The starting design was a 126-residue nanobody (VHH) modelled against a bacterial HNH endonuclease, with all three of its CDRs meeting a long target loop. All structures and binding effects described here came from computation rather than experiment.

Target sequence: MSFILVKNKNNTTGKTLPTGYTSWLDFWEKSKRKKALVCERMLCKNTAEVGGHVIKSGEGNKEYILPLCKDCNHTSNIEEFKAWESDLIAVKN

Starting design: EVQLVESGGGLVQAGDSLRLSCTASGRTSGILLMAWFRQAPGKEREFVSVILLRNGTTDYADSVRGRFSISADSAKNTVYLQMNSLKPEDTAVYYCAVRLLYGSGSGYYRVDYDHWGQGTQVTVSS

Co-folded model of the target and the binder:
């Protein structure tokens, strides 16, 4: 289990929520077979509220979903942050 | 610091129920998650159940879903694990764990938890 650096994907790519899911957080939960409990930005004290779109630093534009609170998912947050790699779920075309 | 005391373990037969309790004391205002893990002989400590105290959200390992129920009494800083339809494979030492507000991790791994109880033995005979 390892930490990696990610950052919010601030520009919408047009990726569409797959059929059968009510939100990106629901997508994450069903894909991981887990409930999203907490915001997964390291050291954040908030609960999970959204499925945030993130990219791994240094990997170009491949998108992942990570549970975040609304504050950590806000578009003004452009900084890299640490997250558990095992809690990312890749977004397919 | 936070200190955790489990109780309610014992020897039962398959199909029986048990209720475990875990009471937290000390600096409890910083607890975000409370969870149960278990460790069977020769195996690693594995996730059983978790509750997010802020809003009551719960989750369970697949092996216990539908049979075990976690609940909390926030006024008493106590979490419970109701274990129904017990099977021999549920035999283990059950540990209570807490994750603090400024901890890390999702709440599903033993490394996500900051404080642990001493454990209580549950033995299910056939």
């Amino acid at each position: 289990m390892s930490f990696i650096l990610v950052k919010n994907k601030n520009n919408t790519t047009g990726k569409t929520l797959p059929t059968g899911y009510t939100s990106w957080l629901d997508f994450w939960e069903k894909s991981k077979r887990k409930k999203a409990l907490v915001c997964e930005r390291m050291l954040c004290k908030n609960t999970a509220e959204v499925g945030g779109h993130v990219i791994k630093s240094g990997e170009g534009n491949k998108e992942y979903i990570l549970p975040l609170c609304k504050d950590c998912n806000h578009t003004s947050n452009i900084e890299e942050f640490k997250a558990w790699e095992s809690d990312l779920i890749a977004v397919k075309n | 610091e936070v200190q955790l005391v489990e109780s309610g373990g014992g020897l039962v037969q398959a199909g029986d129920s048990l209720r475990l309790s875990c009471t937290a004391s000390g600096r409890t205002s910083g607890i975000l998650l409370m969870a149960w893990f278990r460790q069977a002989p020769g195996k690693e400590r594995e996730f059983v159940s978790v509750i997010l105290l802020r809003n009551g959200t719960t989750d369970y390992a697949d092996s216990v879903r539908g049979r075990f129920s976690i609940s909390a009494d926030s006024a008493k800083n106590t979490v419970y694990l109701q274990m129904n339809s017990l099977k021999p494979e549920d035999t283990a030492v059950y540990y209570c764990a807490v994750r603090l507000l400024y901890g890390s991790g999702s709440g599903y791994y033993r490394v996500d938890y900051d404080h642990w109880g001493q454990g209580t033995q549950v033995t299910v005979s056939s």

Residues are numbered sequentially along each chain, not by an antibody scheme. Target L37 lay among binder L33, V50, L52, T57 and Y108, while target V38 rested against binder L32 and L33. Binder D59 and Y108 hydrogen-bonded to the backbone of target K35. Farther along the loop, binder R54 bonded to the backbone of target K45, a residue that also met binder L101 and Y102. Binder D62 formed a salt bridge with target R33.

## Design 1: G105→T

With G105→T in CDR3, predicted affinity was far lower than for the starting design. The glycine had only grazed target V38 and W84, and the threonine variant could not be placed reliably. A branched side chain may not fit here, or the loop may need glycine's flexibility.

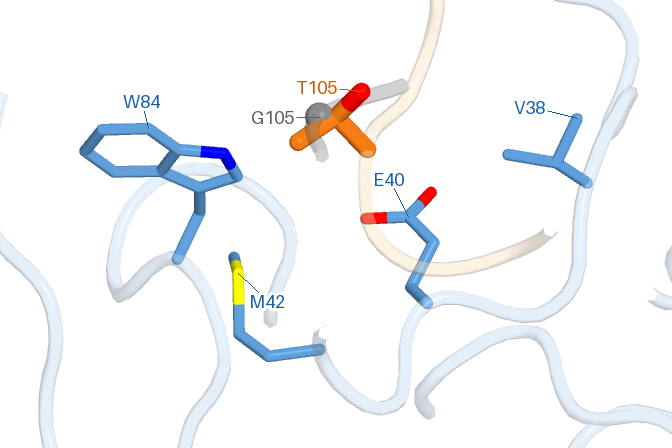
G105→T overlaid on the earlier pose near target V38, E40, M42 and W84, with the old side chain gray, the new one orange and target residues blue. The close-ups each come from a single predicted structure, whose polar contacts are dashed; some don't hold up in repeat predictions, and the text doesn't count them.

## Design 2: V50→M

The CDR2 mutation V50→M ranked worse and was dropped. Valine had sat against target L37, whereas methionine left the binding mode uncertain. Both are hydrophobic, which suggests that size and shape matter beside this leucine.

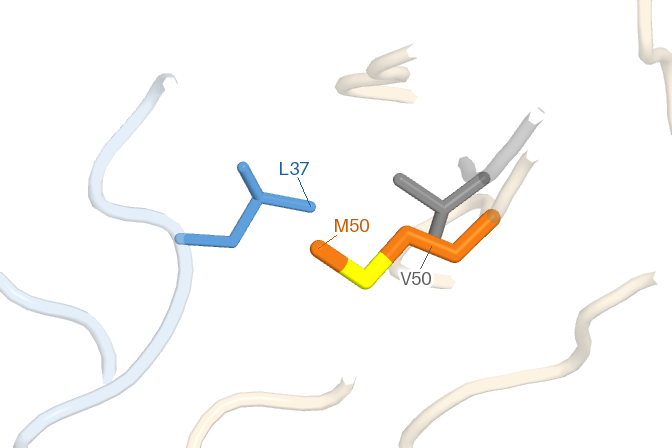
V50→M beside target L37.

## Design 3: L52→V and S104→F

Predicted binding was improved by L52→V in CDR2 with S104→F in CDR3, and this became the working design. The shorter valine kept target L37 but gave up T47. Phenylalanine retained serine's contact with target M42 and also reached F3, plausibly burying more hydrophobic surface. Elsewhere, binder T57 lost contact with target L37, and binder Y109 lost its hydrogen bond to target K34. Neither mutation was tested alone, so the gain belonged to the pair.

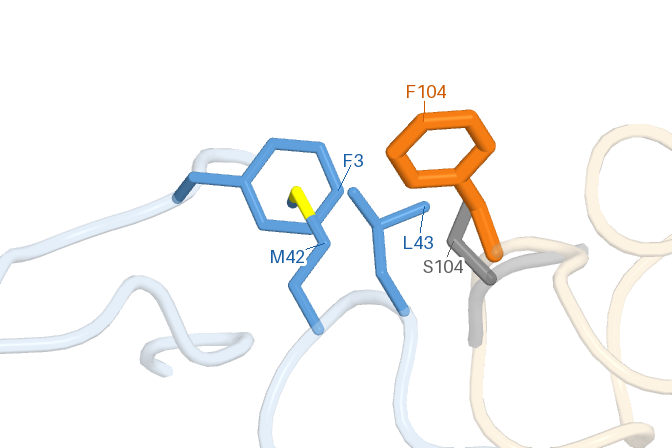
S104→F with target F3, M42 and L43.

## Design 4: V52→H and G105→D

Combining V52→H with G105→D was expected to reduce affinity sharply. No dependable complex emerged. Histidine would put a polar ring where valine had met target L37, and aspartate would add bulk and charge near target V38 and W84. Either could be responsible, though the loss echoed the earlier replacement of binder G105.

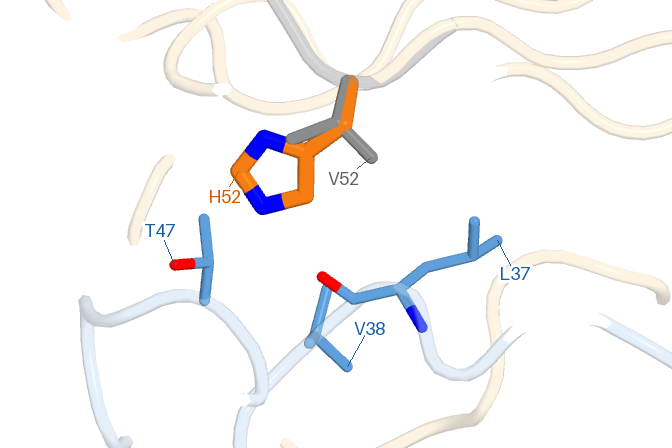
V52→H overlaid on the earlier pose, with target L37, V38 and T47.

## Design 5: R99→L and G107→S

The CDR3 pair R99→L and G107→S ranked far worse than the working design. Binder R99 had only brushed target V38, as binder G107 had target L37, and the variant's placement was unresolved. Such faint contacts did not explain the loss; a change in loop shape was one possibility.

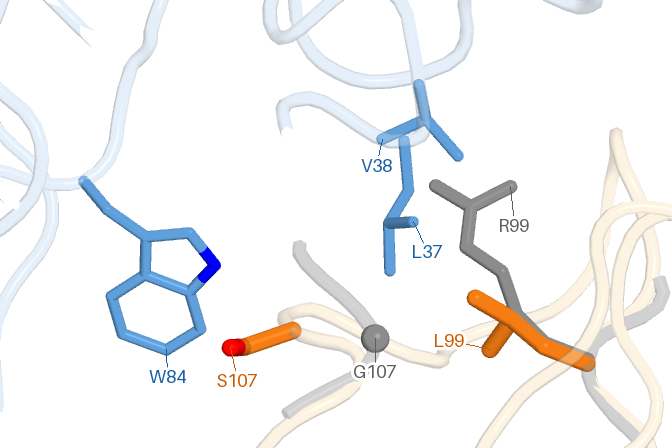
G107→S and R99→L superimposed on the earlier pose, with target L37, V38 and W84.

## Design 6: G103→L and Y108→D

Together, G103→L and Y108→D in CDR3 were predicted to be very harmful. The glycine had made little contact with target L43, but the tyrosine had lain against target K34 and L37 while bonding to the K35 backbone. The variant had no trustworthy pose. Aspartate probably could not match the ring's surface and reach, although leucine may also have strained the loop.

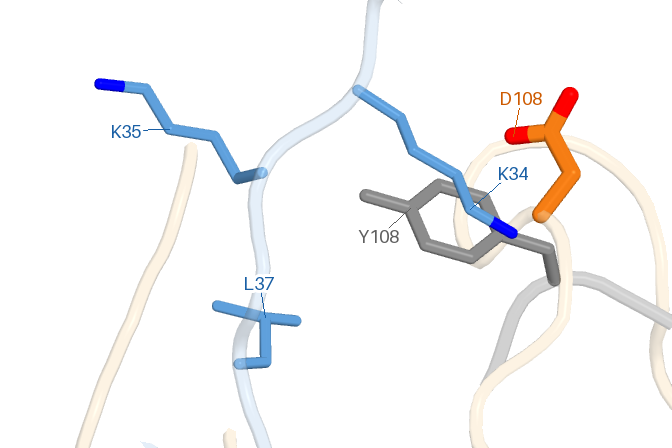
Y108→D with target K34, K35 and L37.

## Design 7: R54→Y and L101→I

Predicted affinity was lower with R54→Y in CDR2 and L101→I in CDR3. Arginine had bonded to the target K45 backbone and leaned on T47; tyrosine merely skimmed T47. Isoleucine met target K45 more closely than leucine had, but binder Y102 lost its contact there. The missing hydrogen bond was a plausible cause, though not an isolated one.

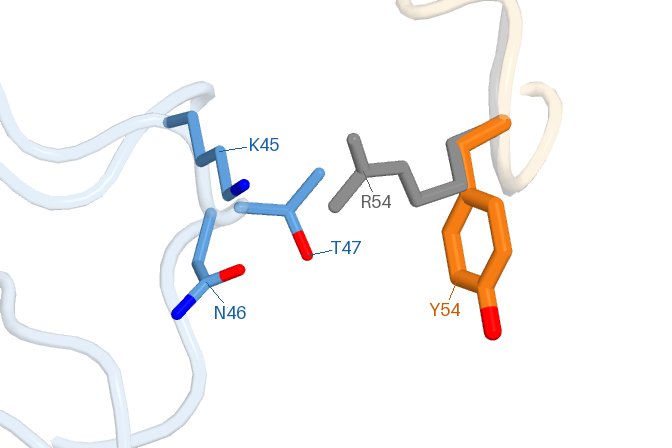
R54→Y beside target K45, N46 and T47.

## Design 8: F104→Y and Y108→Q

F104→Y with Y108→Q greatly reduced predicted binding, and the complex could not be modelled with confidence. The first mutation added a hydroxyl to the ring that had met hydrophobic target F3 and M42. The second removed the ring lying against target K34 and L37. Either could have disrupted nonpolar contact.

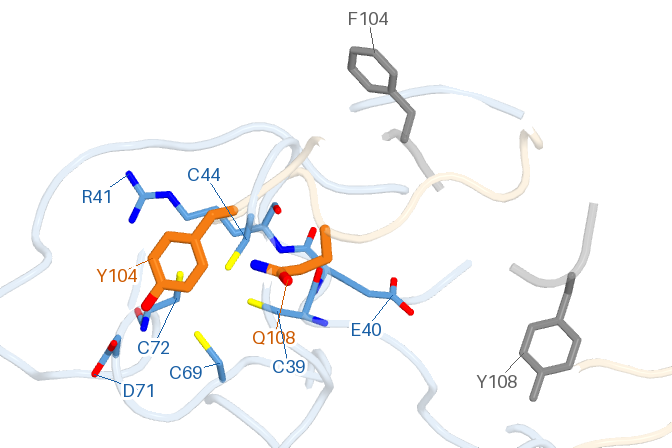
Y108→Q and F104→Y overlaid on the earlier pose, with target residues including C39, E40, R41 and C44.

## Design 9: Y102→W

After Y102→W in CDR3, predicted binding was essentially unchanged, and the working design kept tyrosine. That tyrosine had rested on target K45, while tryptophan only grazed target L43. Giving up the lysine contact at no clear cost suggested that it contributed little.

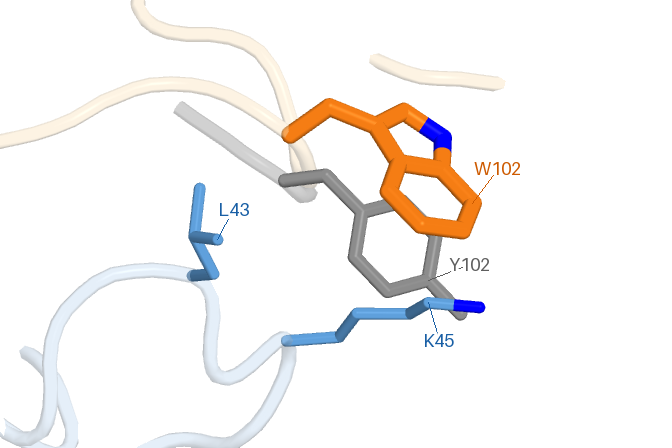
Y102→W with target L43 and K45.

## Design 10: T57→E and D112→W

The design carrying T57→E in CDR2 and D112→W in CDR3 ranked far worse. Threonine had contacted target K35, and aspartate had scarcely reached target W84. Glutamate near a lysine and an aromatic ring near a tryptophan might seem complementary, yet no reliable pose resulted. The contacts did not reveal which mutation caused the loss.

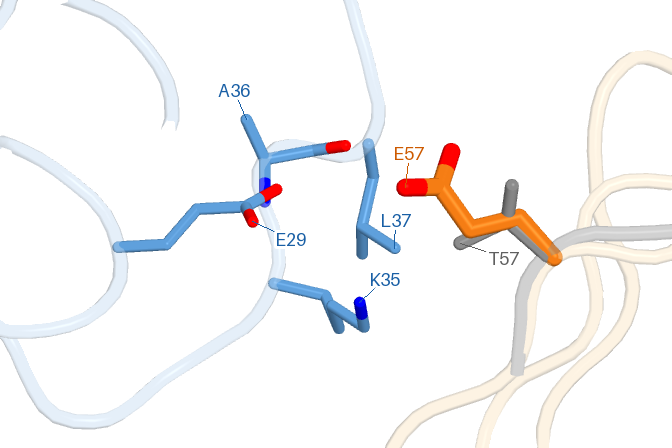
T57→E superimposed on the earlier pose, with target E29, K35, A36 and L37.

## Design 11: N55→D and Y102→I

N55→D in CDR2 with Y102→I was expected to reduce affinity. Binder position 55 stayed in marginal contact with target T47, while isoleucine kept only a trace of tyrosine's contact with target K45. Since tryptophan had shed that contact harmlessly, the new negative charge or the loss of an aromatic ring seemed a likelier explanation.

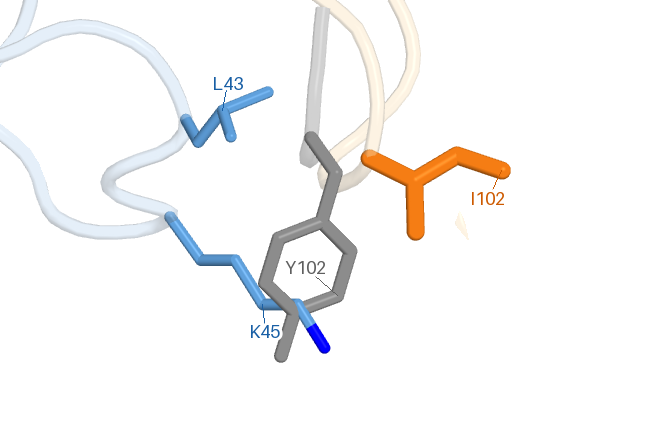
Y102→I with target L43 and K45.

## Design 12: S106→D and Y108→D

Predicted affinity was much lower after the CDR3 mutations S106→D and Y108→D. Serine had sat loosely among target K34, L37, V38, E40, W84 and D87, so aspartate might have been repelled by the acidic members of that group. The tyrosine that met target K34, K35 and L37 was also gone again. Without a dependable pose, the cause remained uncertain.

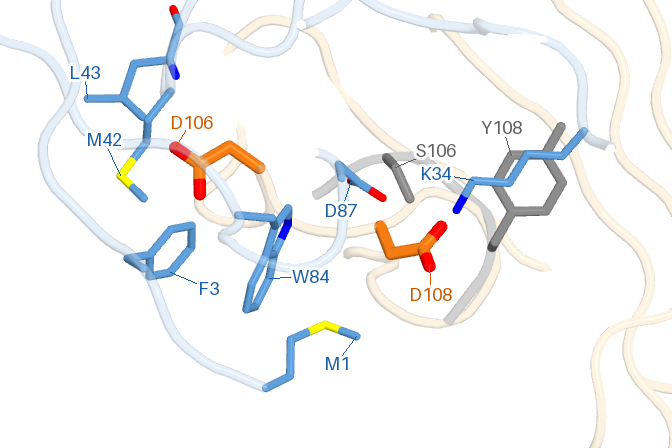
S106→D and Y108→D overlaid on the earlier pose, with target residues including K34, M42, W84 and D87.

## Design 13: L32→Q and V50→D

L32→Q in CDR1 plus V50→D was predicted to be strongly harmful. Leucine had covered target V38 and valine target L37, and the variant found no convincing placement. Polar or charged groups there would probably give up water without finding hydrogen-bond partners.

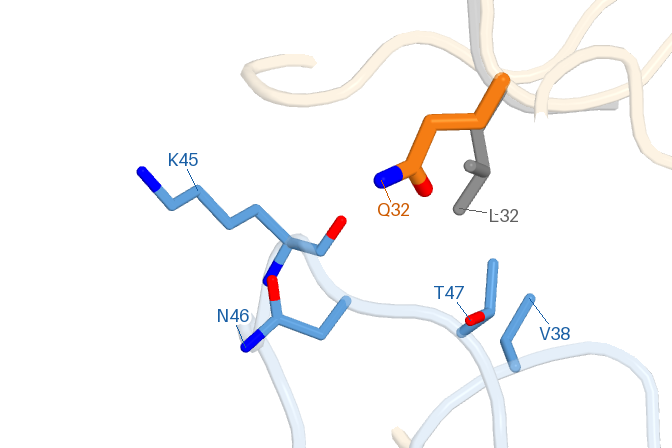
L32→Q superimposed on the earlier pose, with target V38, K45, N46 and T47.

## Design 14: D112→Y

On its own, D112→Y was expected to enhance affinity, and it joined L52→V and S104→F in the working design. Where aspartate had hardly met target W84, tyrosine settled against target V38. Binder R99 gained a hydrogen bond to the target C44 backbone, the binder F104 backbone bonded to target W84, and binder Y109 also reached that tryptophan. Binder Y102 left target K45. The uncharged ring may have suited this hydrophobic patch and helped reseat CDR3, although the tryptophan in design 10 cautioned against assuming that any aromatic would do.

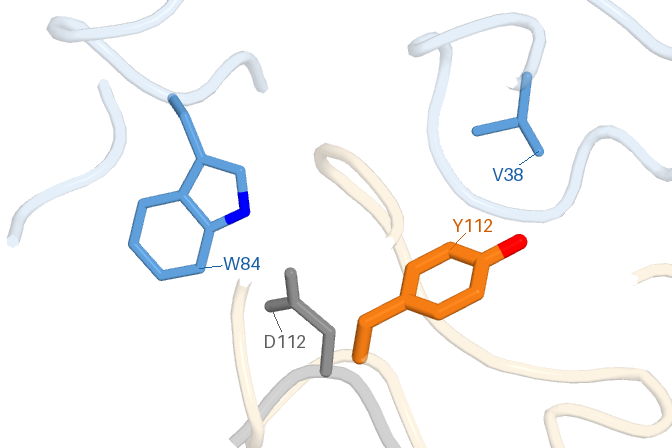
D112→Y with target V38 and W84.

## Design 15: L101→F and S106→N

Adding L101→F and S106→N ranked better, and both were carried forward. Leucine had only brushed target L43 and K45; phenylalanine lay against both and made a backbone-to-backbone hydrogen bond with L43. Unlike the loosely held serine, asparagine bonded to the backbones of target K35 and L37 and nestled against L37 and E40, while its own backbone bonded to target D87. A neutral amide seemed well matched to exposed loop backbone, but the two mutations' shares were not separated.

Binder L32 shifted from target V38 to K45, binder R54 bonded to target N46, and the binder T58 backbone bonded to target K35. Binder T57 lost its contact with target K35, and binder R99 its bond to target C44.

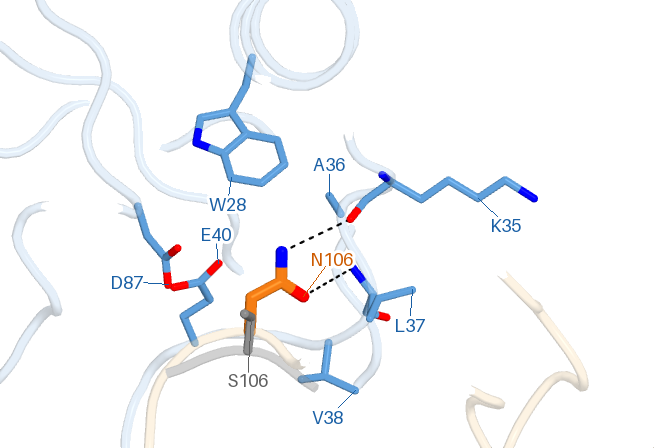
S106→N among target W28, K35, A36, L37, V38, E40 and D87.

## Design 16: V50→L and D59→S

With V50→L and D59→S in CDR2, predicted binding was greatly reduced, and the pose became uncertain. Leucine may have crowded target L37, as methionine may have done earlier. Serine may have been too short to keep aspartate's bond to the target K35 backbone, and it removed a negative charge beside that lysine.

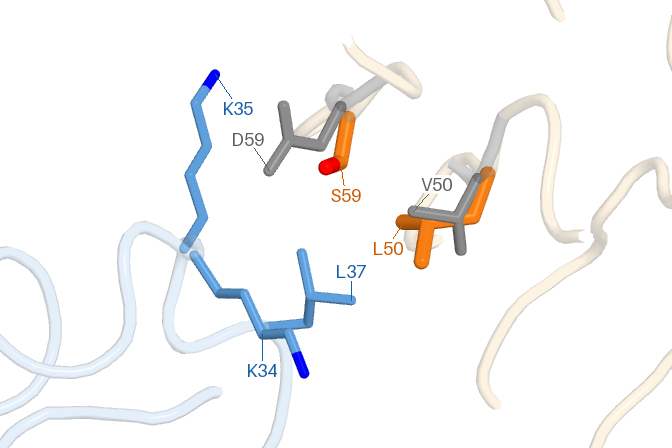
D59→S and V50→L overlaid on the earlier pose, with target K34, K35 and L37.

## The final design

Design 15 was the best overall, carrying L52→V, L101→F, S104→F, S106→N and D112→Y. It ranked far better than the start, and its interface was confidently predicted.

Final sequence: EVQLVESGGGLVQAGDSLRLSCTASGRTSGILLMAWFRQAPGKEREFVSVIVLRNGTTDYADSVRGRFSISADSAKNTVYLQMNSLKPEDTAVYYCAVRLFYGFGNGYYRVYYDHWGQGTQVTVSS

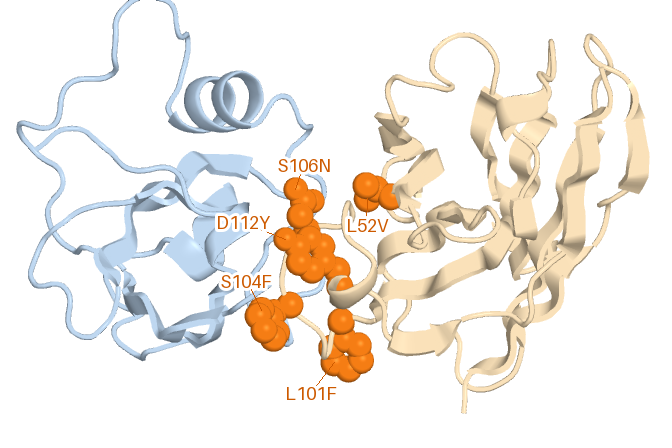
The whole final complex, with the target pale blue, the binder pale orange and side chains that differ from the start as orange spheres.

## What this target wants

The predictions favored hydrophobic cover for target L37, supplied by binder L33, Y108 and compact valines at 50 and 52. They also favored polar partners for the target loop's backbone: binder D59, N106 and Y108 at target K35, and binder R54 at target K45. Binder G105 ended with its backbone bonded to that of target E40, consistent with a close fit that suits glycine.

Aromatic CDR3 residues extended the interface. In the final model, binder F101 covered target L43 and K45, and binder F104 spanned target F3, M42 and K82 through W84. Binder Y112, the only isolated gain, now lay against target W84 and D87 and bonded to S86 and D87, a setting suited to a ring with a hydroxyl.

The predictions argued against enlarging binder V50 or G105. Less directly, because those mutations came in pairs, they disfavored replacing binder R54, D59, Y108 or the glycines at 103 and 107, making the hydrophobic contacts around target L37 and V38 polar, and adding acidic side chains at the interface.